The starting design was a nanobody directed at a PepSY domain-containing protein from Gammaproteobacteria. Nothing was tested at the bench, so all structures and binding effects below are model predictions.

Target sequence: MKTLIKYLCIVFLLMVSRNIYAAPVNISQQQAASIAQQVNAGRVLGVKRKGDTYQVKILLGNGEVKIIQVDVSSGKIK

Starting nanobody, numbered sequentially rather than by an antibody scheme: QVQLVESGGGLVQAGGSLRLSCTASGYILGVDFEAWYRQAPGKERELVAAIFSDGGAMYADSVKGRFTISRDNTKNTVSLQMDSLKPEDTAVYYCNAFRYSPDDDDDESFWGQGTQVTVSS

Predicted complex (target, then binder):
């Protein structure tokens, strides 16, 4: 009885420990689109990932289609 | 090959109306927007109106409330209704269709040859 409880607690702690450490999470494509729109008002046409950046295409109000590069890890516009 | 053909341009007096039409001659699958641009002599080409795949529209401030973009998917036709025309609306109007390509760098942009709109005072 007591020995089984110890093993269940250890297994539970190991499962919890795995979930406590969260690696930094990359920003999502939707977050990248929102970030790009904050500095360039327009309509987002699409997002694709190229390595460590998101390529966000926007139709601007002046009719230009522009690519905004957003860093995948930091969200900074390059 | 996809070709865009504009029609409906011409000469009209200020305050008048015109309706431009743009018809695609082939299939354009996955188009993200269709638009009308215009270019007056000595000026840069500017967006007039765009209609998106979800049916939303975007207008230049100079034409809001006067122009209406619409799409008929059964006829591959995009139209621009132009009301309360002003001399400053005088330009060549170009139809455009744009397809974003998420898998490569080759976005596709299709342009018509343009139709002249002249608004006399």
């Amino acid at each position: 009885m007591k020995t089984l409880i110890k093993y269940l607690c250890i297994v539970f702690l190991l499962m919890v420990s795995r979930n406590i450490y969260a690696a930094p999470v990359n920003i999502s494509q939707q977050q990248a689109a929102s970030i790009a729109q904050q500095v360039n008002a327009g309509r987002v046409l699409g997002v694709k990932r190229k390595g460590d950046t998101y390529q966000v295409k926007i139709l601007l109000g002046n009719g230009e289609v522009k690519i905004i590069q957003v860093d995948v890890s930091s969200g900074k516009i390059k | 090959q996809v070709q865009l053909v504009e029609s409906g341009g011409g000469l009209v007096q200020a305050g008048g109306s015109l309706r431009l039409s743009c018809t695609a001659s082939g299939y354009i699958l996955g188009v993200d927007f269709e638009a009308w641009y215009r270019q007056a002599p000595g000026k840069e080409r500017e967006l007039v109106a765009a209609i998106f795949s979800d049916g939303g529209a975007m207008y230049a401030d100079s034409v809001k409330g006067r122009f209406t973009i619409s799409r008929d998917n059964t006829k591959n036709t995009v139209s621009l209704q132009m009301d309360s025309l002003k001399p400053e609306d005088t330009a060549v109007y170009y139809c455009n269709a744009f397809r974003y390509s998420p898998d490569d760098d080759d976005d596709e942009s299709f342009w018509g040859q343009g139709t002249q709109v002249t608004v006399s005072s």

The binder lay across the target's strands. Phe33 (CDR1), Phe52 and Met58 (CDR2), and Phe98 and Tyr100 (CDR3) covered a hydrophobic patch formed by target Leu45, Leu59 and Val65, while framework Tyr37 and Leu47 met target Gly63. Around this patch, binder Asp54 paired with target Arg43, Asp105 with target Lys48 and Lys50, and Asp107 with target Lys57.

Each step altered the working design, meaning the best so far, and was compared with it. Only improvements were carried forward.

## Step 1: F98K+D105N

In CDR3, Phe98 had packed against target Leu45 and Val65, and Asp105 had formed salt bridges to target Lys48 and Lys50. Carrying F98K+D105N, the binder was predicted to bind worse than the working design. No reliable pose emerged. Placing a charge on the hydrophobic patch and removing one beside the lysines could each have hurt.

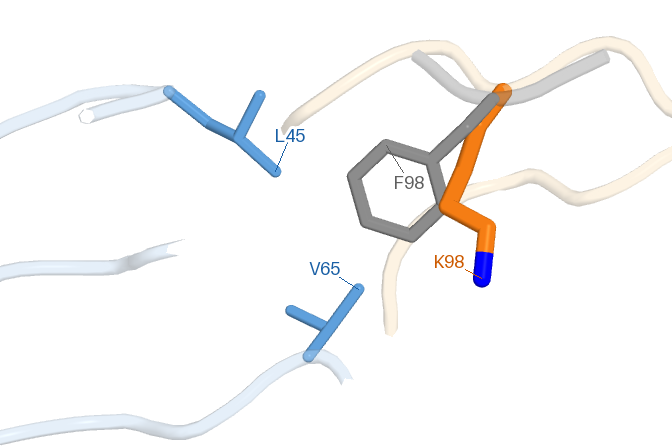
F98K near target Leu45 and Val65, with the old side chain gray, the new one orange and target residues blue. Dashes in these pictures mark polar contacts in a single prediction; only those that persist from model to model count as bonds in the text.

## Step 2: F52D

Phe52 of CDR2 had rested on target Arg43 and Leu59. With F52D in place, the target was predicted to be engaged far worse. The binder's position became uncertain. Although aspartate can pair with arginine, it probably could not replace the ring's broad nonpolar surface over the leucine.

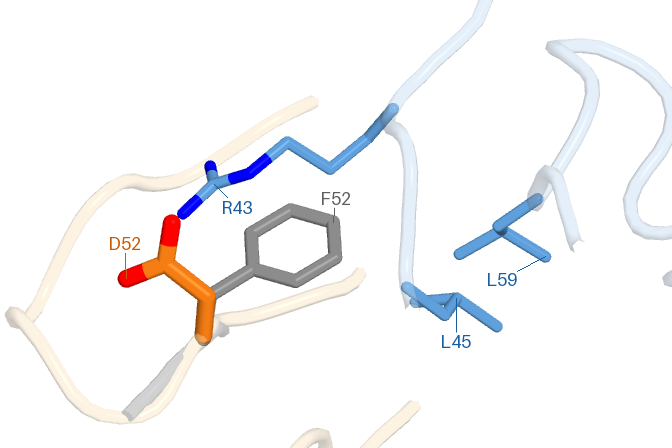
F52D, with the variant laid onto the earlier pose, beside target Arg43, Leu45 and Leu59.

## Step 3: D32N

Asp32 of CDR1 had only grazed target Leu45. In the D32N variant, the binder's modelled hold on the target was stronger, and this became the working design. Asn32 hydrogen-bonded to the backbone of target Leu45, and binder Phe52 now reached that leucine too. A neutral amide, which can donate a hydrogen bond, plausibly suited the edge of the hydrophobic patch better than a carboxylate.

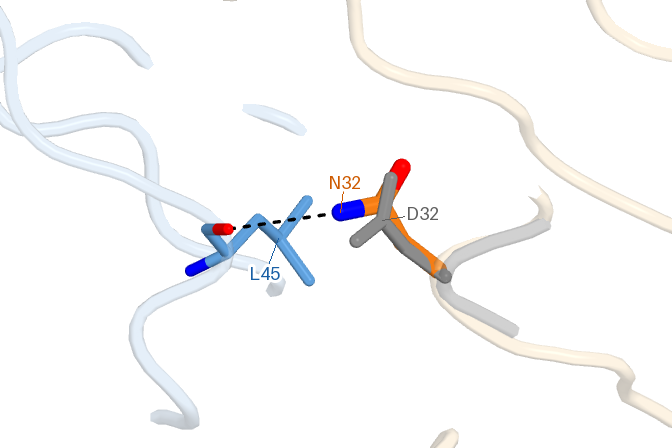
D32N beside target Leu45.

## Step 4: F52L+G56S

In CDR2, Phe52 had covered target Arg43, Leu45 and Leu59, while Gly56 had scarcely met that arginine. The F52L+G56S variant lost predicted affinity. Leu52 kept only target Arg43, to which Ser56 hydrogen-bonded and against which binder Met58 now packed, but the salt bridge from binder Asp54 disappeared. The new contacts apparently did not repay the loss of that bridge and of packing on the leucines.

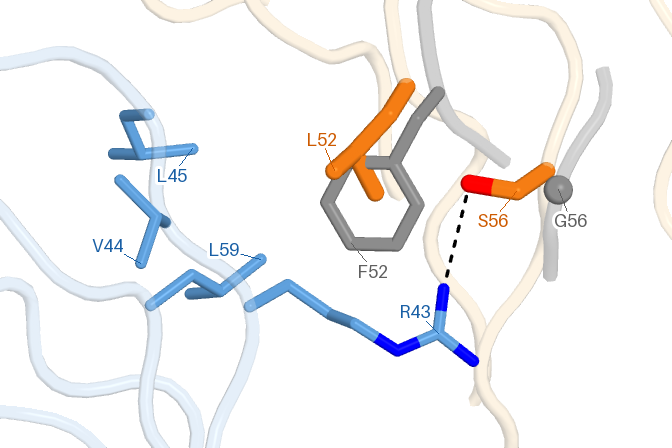
F52L+G56S near target Arg43, Leu45 and Leu59.

## Step 5: S101D+P102I

In CDR3, Ser101 had brushed target Lys48, and Pro102 had made a backbone hydrogen bond to it. Carrying S101D+P102I, the binder was expected to bind better, and both substitutions were kept. Ile102 packed on target Gly46 and Val47, whereas Asp101 found no lasting partner. The added nonpolar contact may have helped, as might extra negative charge near the target's lysines; neither substitution was tested alone.

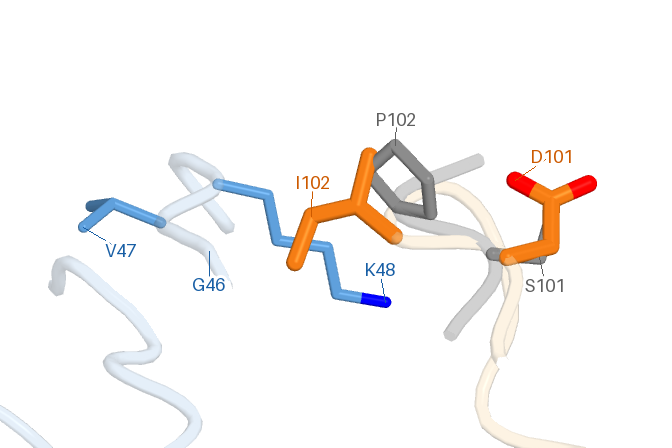
S101D+P102I near target Gly46, Val47 and Lys48.

## Step 6: F52W+M58I

Binder Phe52 and Met58 had both packed on target Leu59, with the ring also covering target Arg43 and Leu45. With F52W+M58I in place, computed engagement of the target was much poorer. The model could not place the binder with confidence. Both replacements were hydrophobic, so shape was the likelier problem, whether from the larger indole or the branched isoleucine.

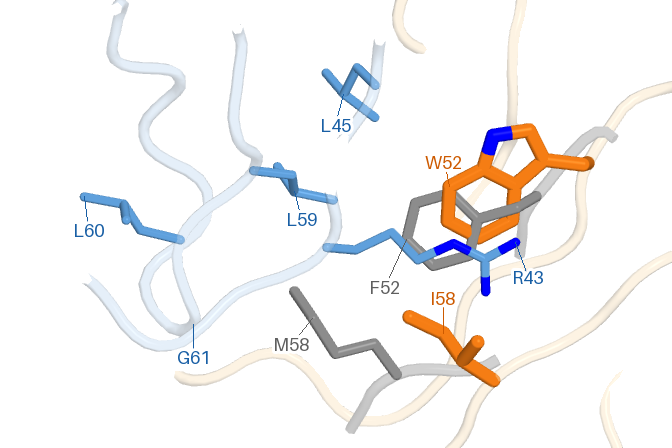
F52W+M58I near target Arg43, Leu45 and Leu59.

## Step 7: M58W+Y100L

Binder Met58 had lain on target Leu59. Tyr100 of CDR3 had packed on target Leu45 and Lys57 and hydrogen-bonded to the leucine's backbone. In the M58W+Y100L variant, the predicted hold was weaker. Trp58 moved to target Gly61, and Leu100 kept the packing without the hydrogen bond. Binder Leu47 gained target Leu59 and binder Ile102 gained target Lys48, but these additions apparently fell short of compensating.

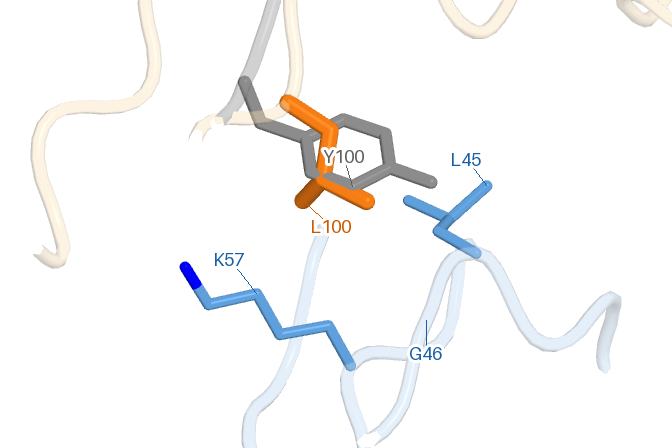
Y100L near target Leu45, Gly46 and Lys57.

## Step 8: D104N

Asp104 of CDR3 had made only glancing contact with target Lys48 and Lys57. The D104N variant roughly kept its predicted affinity and was not adopted. Asn104 still skimmed target Lys48, suggesting that a charge merely close to the lysines contributed little here.

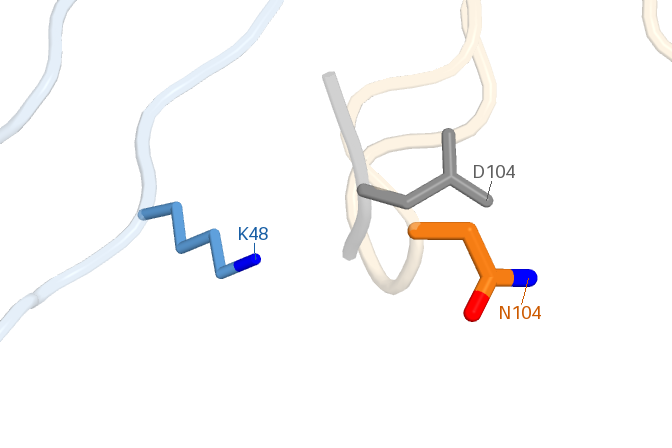
D104N beside target Lys48.

## Step 9: F52G+D54Q

Binder Phe52 had spanned target Arg43, Leu45 and Leu59, and binder Asp54 had formed a salt bridge with the arginine. Carrying F52G+D54Q, the binder was predicted to bind far worse. No dependable pose was found. Glycine left nothing to cover the leucines, a likely cause, although the salt bridge was removed at the same time.

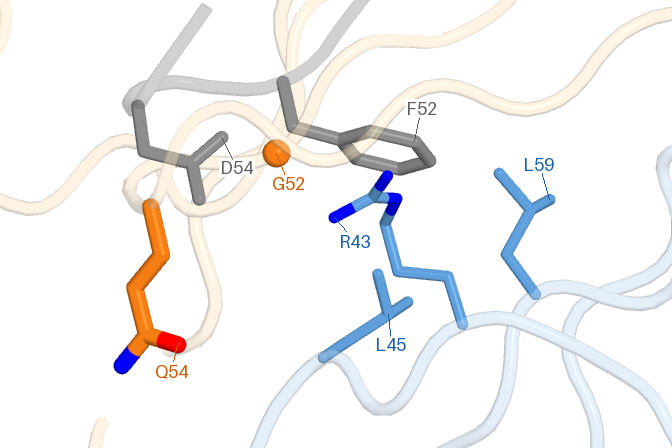
F52G+D54Q near target Arg43, Leu45 and Leu59.

## Step 10: M58L+Y100I

Binder Met58 had contacted target Leu59, and binder Tyr100 had contacted target Lys57 and Leu45, including the hydrogen bond. With M58L+Y100I in place, modelled engagement was worse. Leu58 made no consistent contact, Ile100 packed without hydrogen bonding, and binder Ile102 left target Val47. Binder Asn32 regained its bond to the target Leu45 backbone, which had lapsed in the working design. Methionine's flexible reach may have mattered, though its loss was not isolated.

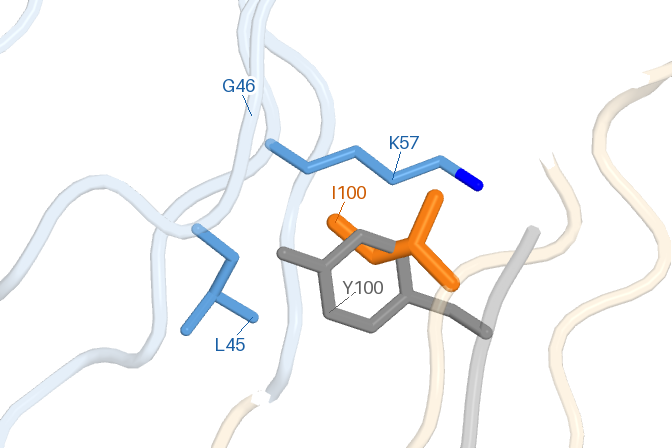
Y100I near target Leu45, Gly46 and Lys57.

## Step 11: F52I+Y100W

Binder Phe52 and Tyr100 had shared target Leu45, the former also touching target Arg43 and Leu59 and the latter target Lys57. In the F52I+Y100W variant, the hold was expected to be much weaker. The complex had no well-defined pose. Every earlier replacement of Phe52 had also fared poorly, so this result said little about tryptophan at position 100.

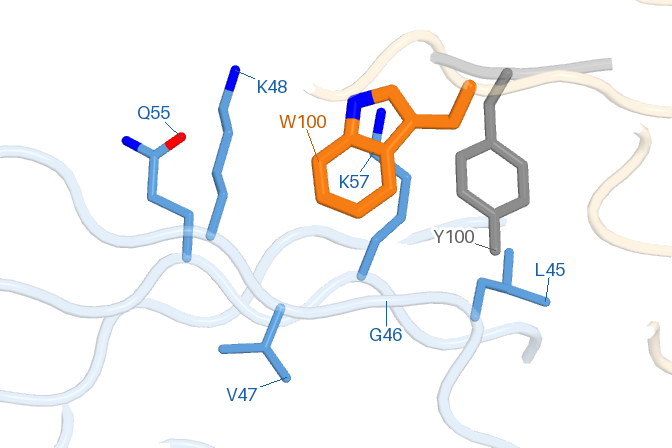
Y100W near target Leu45, Gly46, Lys48 and Lys57.

## Step 12: G30D

Gly30 of CDR1 had had no stable contact with the target. The G30D variant had about the same computed affinity and was set aside. Asp30 likewise found no partner, probably lying too far away to matter. Binder Tyr100 stopped packing on target Leu45, without evident cost.

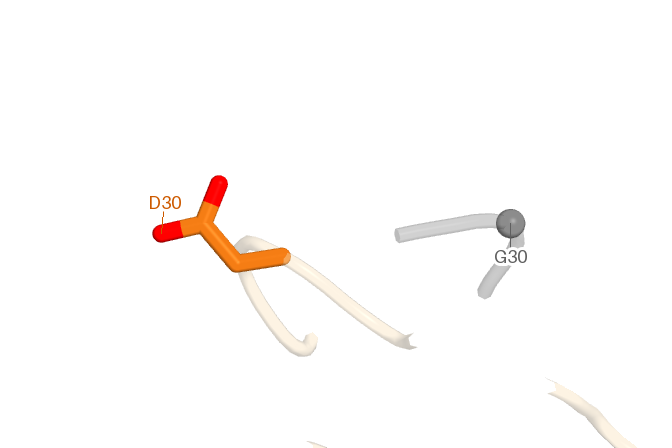
G30D, with the old binder laid onto the new pose and no target residue close enough to draw.

## Step 13: D107E

Asp107 of CDR3 had formed a salt bridge with target Lys57. Carrying D107E, the binder was predicted to bind much like the working design, which was retained. Glu107 preserved the bridge, presumably because a flexible lysine could accommodate either acid. Binder Ile102 picked up target Lys48, while binder Tyr100 lost its packing on target Leu45.

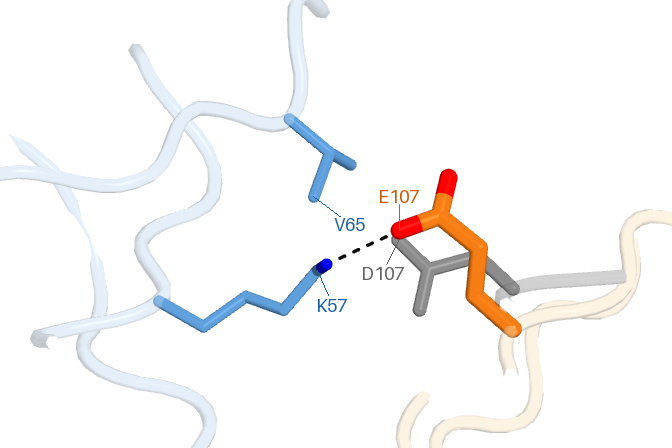
D107E near target Lys57 and Val65.

## Step 14: F33P+F98K

Phe33 of CDR1 had covered target Leu45, Leu59 and Val65, and Phe98 of CDR3 had shared the valine. With F33P+F98K in place, predicted engagement fell sharply. As in step 1, which also included F98K, no trustworthy pose resulted. Removing both rings probably uncovered the hydrophobic patch, and proline may also have distorted CDR1.

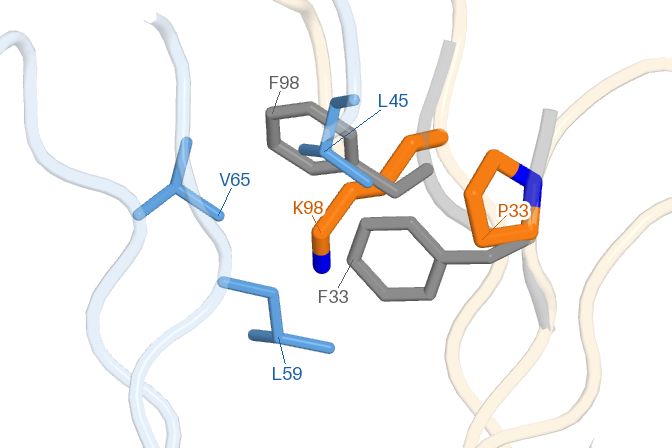
F33P+F98K, with the variant laid onto the earlier pose, near target Leu45, Leu59 and Val65.

## Step 15: D103S+D105E

In CDR3, Asp103 had lightly touched target Lys48, and Asp105 had formed a salt bridge with it. In the D103S+D105E variant, the modelled hold was weaker. Ser103 lost contact, Glu105 only grazed target Lys48 and Lys50, and binder Ile102 came off target Val47. The loop seemed to have given up its salt bridge without gaining anything in exchange.

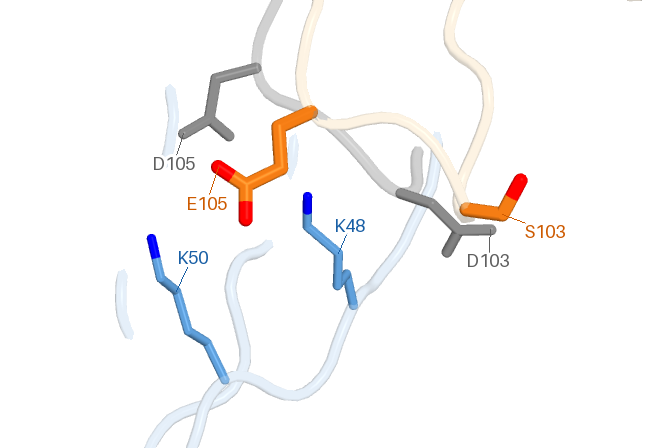
D103S+D105E near target Lys48 and Lys50.

## Step 16: D54Q+Y100V

Binder Asp54 had paired with target Arg43, and binder Tyr100 had hydrogen-bonded to target Leu45 while packing on it and on target Lys57. The D54Q+Y100V variant approximately kept its predicted affinity and was not carried forward. Gln54 made only slight contact with the arginine, although the backbone of binder Gly55 now hydrogen-bonded to it. Val100 retained just target Leu45, and binder Ile102 lost target Val47.

The contacts did not readily explain this tolerance. It suggested that neither the salt bridge nor the tyrosine was indispensable, and pointed to positions 52 and 58 as the likelier causes in steps 7, 9 and 10.

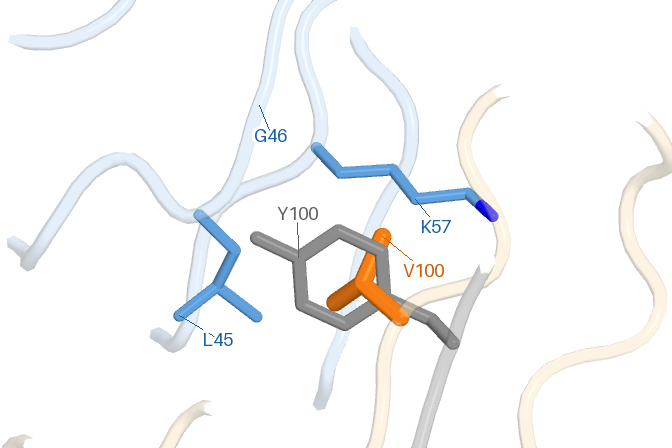
Y100V near target Leu45, Gly46 and Lys57.

## Step 17: D103E+D105W

Binder Asp103 had sat at the fringe of target Lys48, with which binder Asp105 had formed a salt bridge. Carrying D103E+D105W, the binder was predicted to bind better, and it became the working design. Glu103 made a backbone hydrogen bond to target Lys48. Trp105 spread over target Gly46, Val47, Lys48, Gln55 and Lys57 and made a backbone hydrogen bond to Lys57, while binder Ile102 left the valine.

Glycine leaves room on a strand, and lysine stems offer nonpolar surface, so a broad ring plausibly gained more than the salt bridge had supplied. The two substitutions were not separated, however.

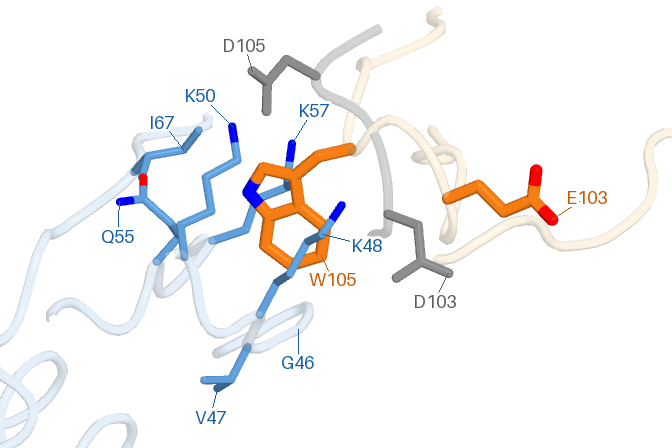
D103E+D105W near target Gly46, Val47, Lys48, Gln55 and Lys57.

## Step 18: Y100K

Binder Tyr100 had packed on target Leu45, Gly46 and Lys57 and hydrogen-bonded to the Leu45 backbone. With Y100K in place, the target was expected to be engaged far worse. Lys100 kept the hydrogen bond but none of the packing. Since valine had been tolerated in step 16, the likely problem was a positive charge close to target Lys57, together with lost nonpolar contact.

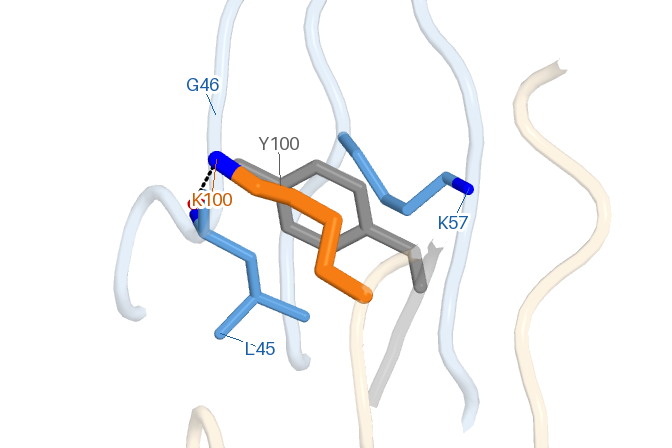
Y100K near target Leu45, Gly46 and Lys57.

## The final design

The best design came from step 17 and carried D32N+S101D+P102I+D103E+D105W. It was predicted to bind far better than the start, with moderate confidence in the modelled interface.

Final sequence: QVQLVESGGGLVQAGGSLRLSCTASGYILGVNFEAWYRQAPGKERELVAAIFSDGGAMYADSVKGRFTISRDNTKNTVSLQMDSLKPEDTAVYYCNAFRYDIEDWDDESFWGQGTQVTVSS

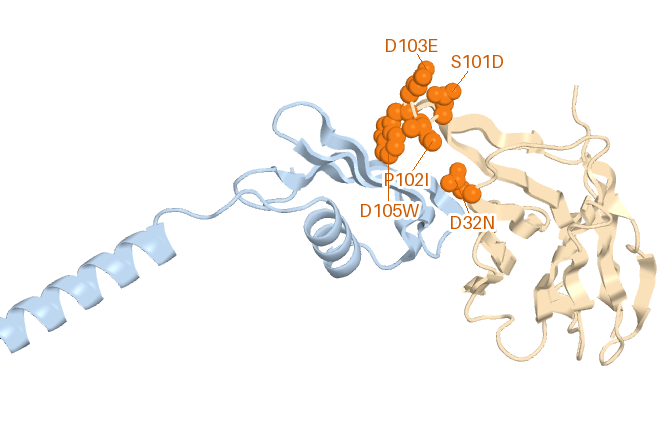
The final complex, with the target pale blue, the binder pale orange and side chains that differ from the start as orange spheres.

The predictions favored aromatic cover of target Leu45, Leu59 and Val65 by binder Phe33, Phe52 and Phe98, with Met58 alongside and the framework against target Gly63. The evidence was firmest for Phe52, since every variant replacing it fared worse; the other residues were changed only in combination. Position 100 appeared to need nonpolar contact with target Leu45, though not necessarily from a ring. Neutral Asn32 was preferred to aspartate, and the favored CDR3 combinations brought Ile102 and then Trp105 onto the strand around target Gly46, with Glu103 bonded to target Lys48.

Acids complemented the target's basic rim, with position 107 accepting either aspartate or glutamate, but the salt bridges from positions 54 and 105 could be traded for other contacts. The predictions argued against stripping rings from the hydrophobic patch or putting charge on it, whether aspartate at 52, lysine at 100 or, less certainly, lysine at 98.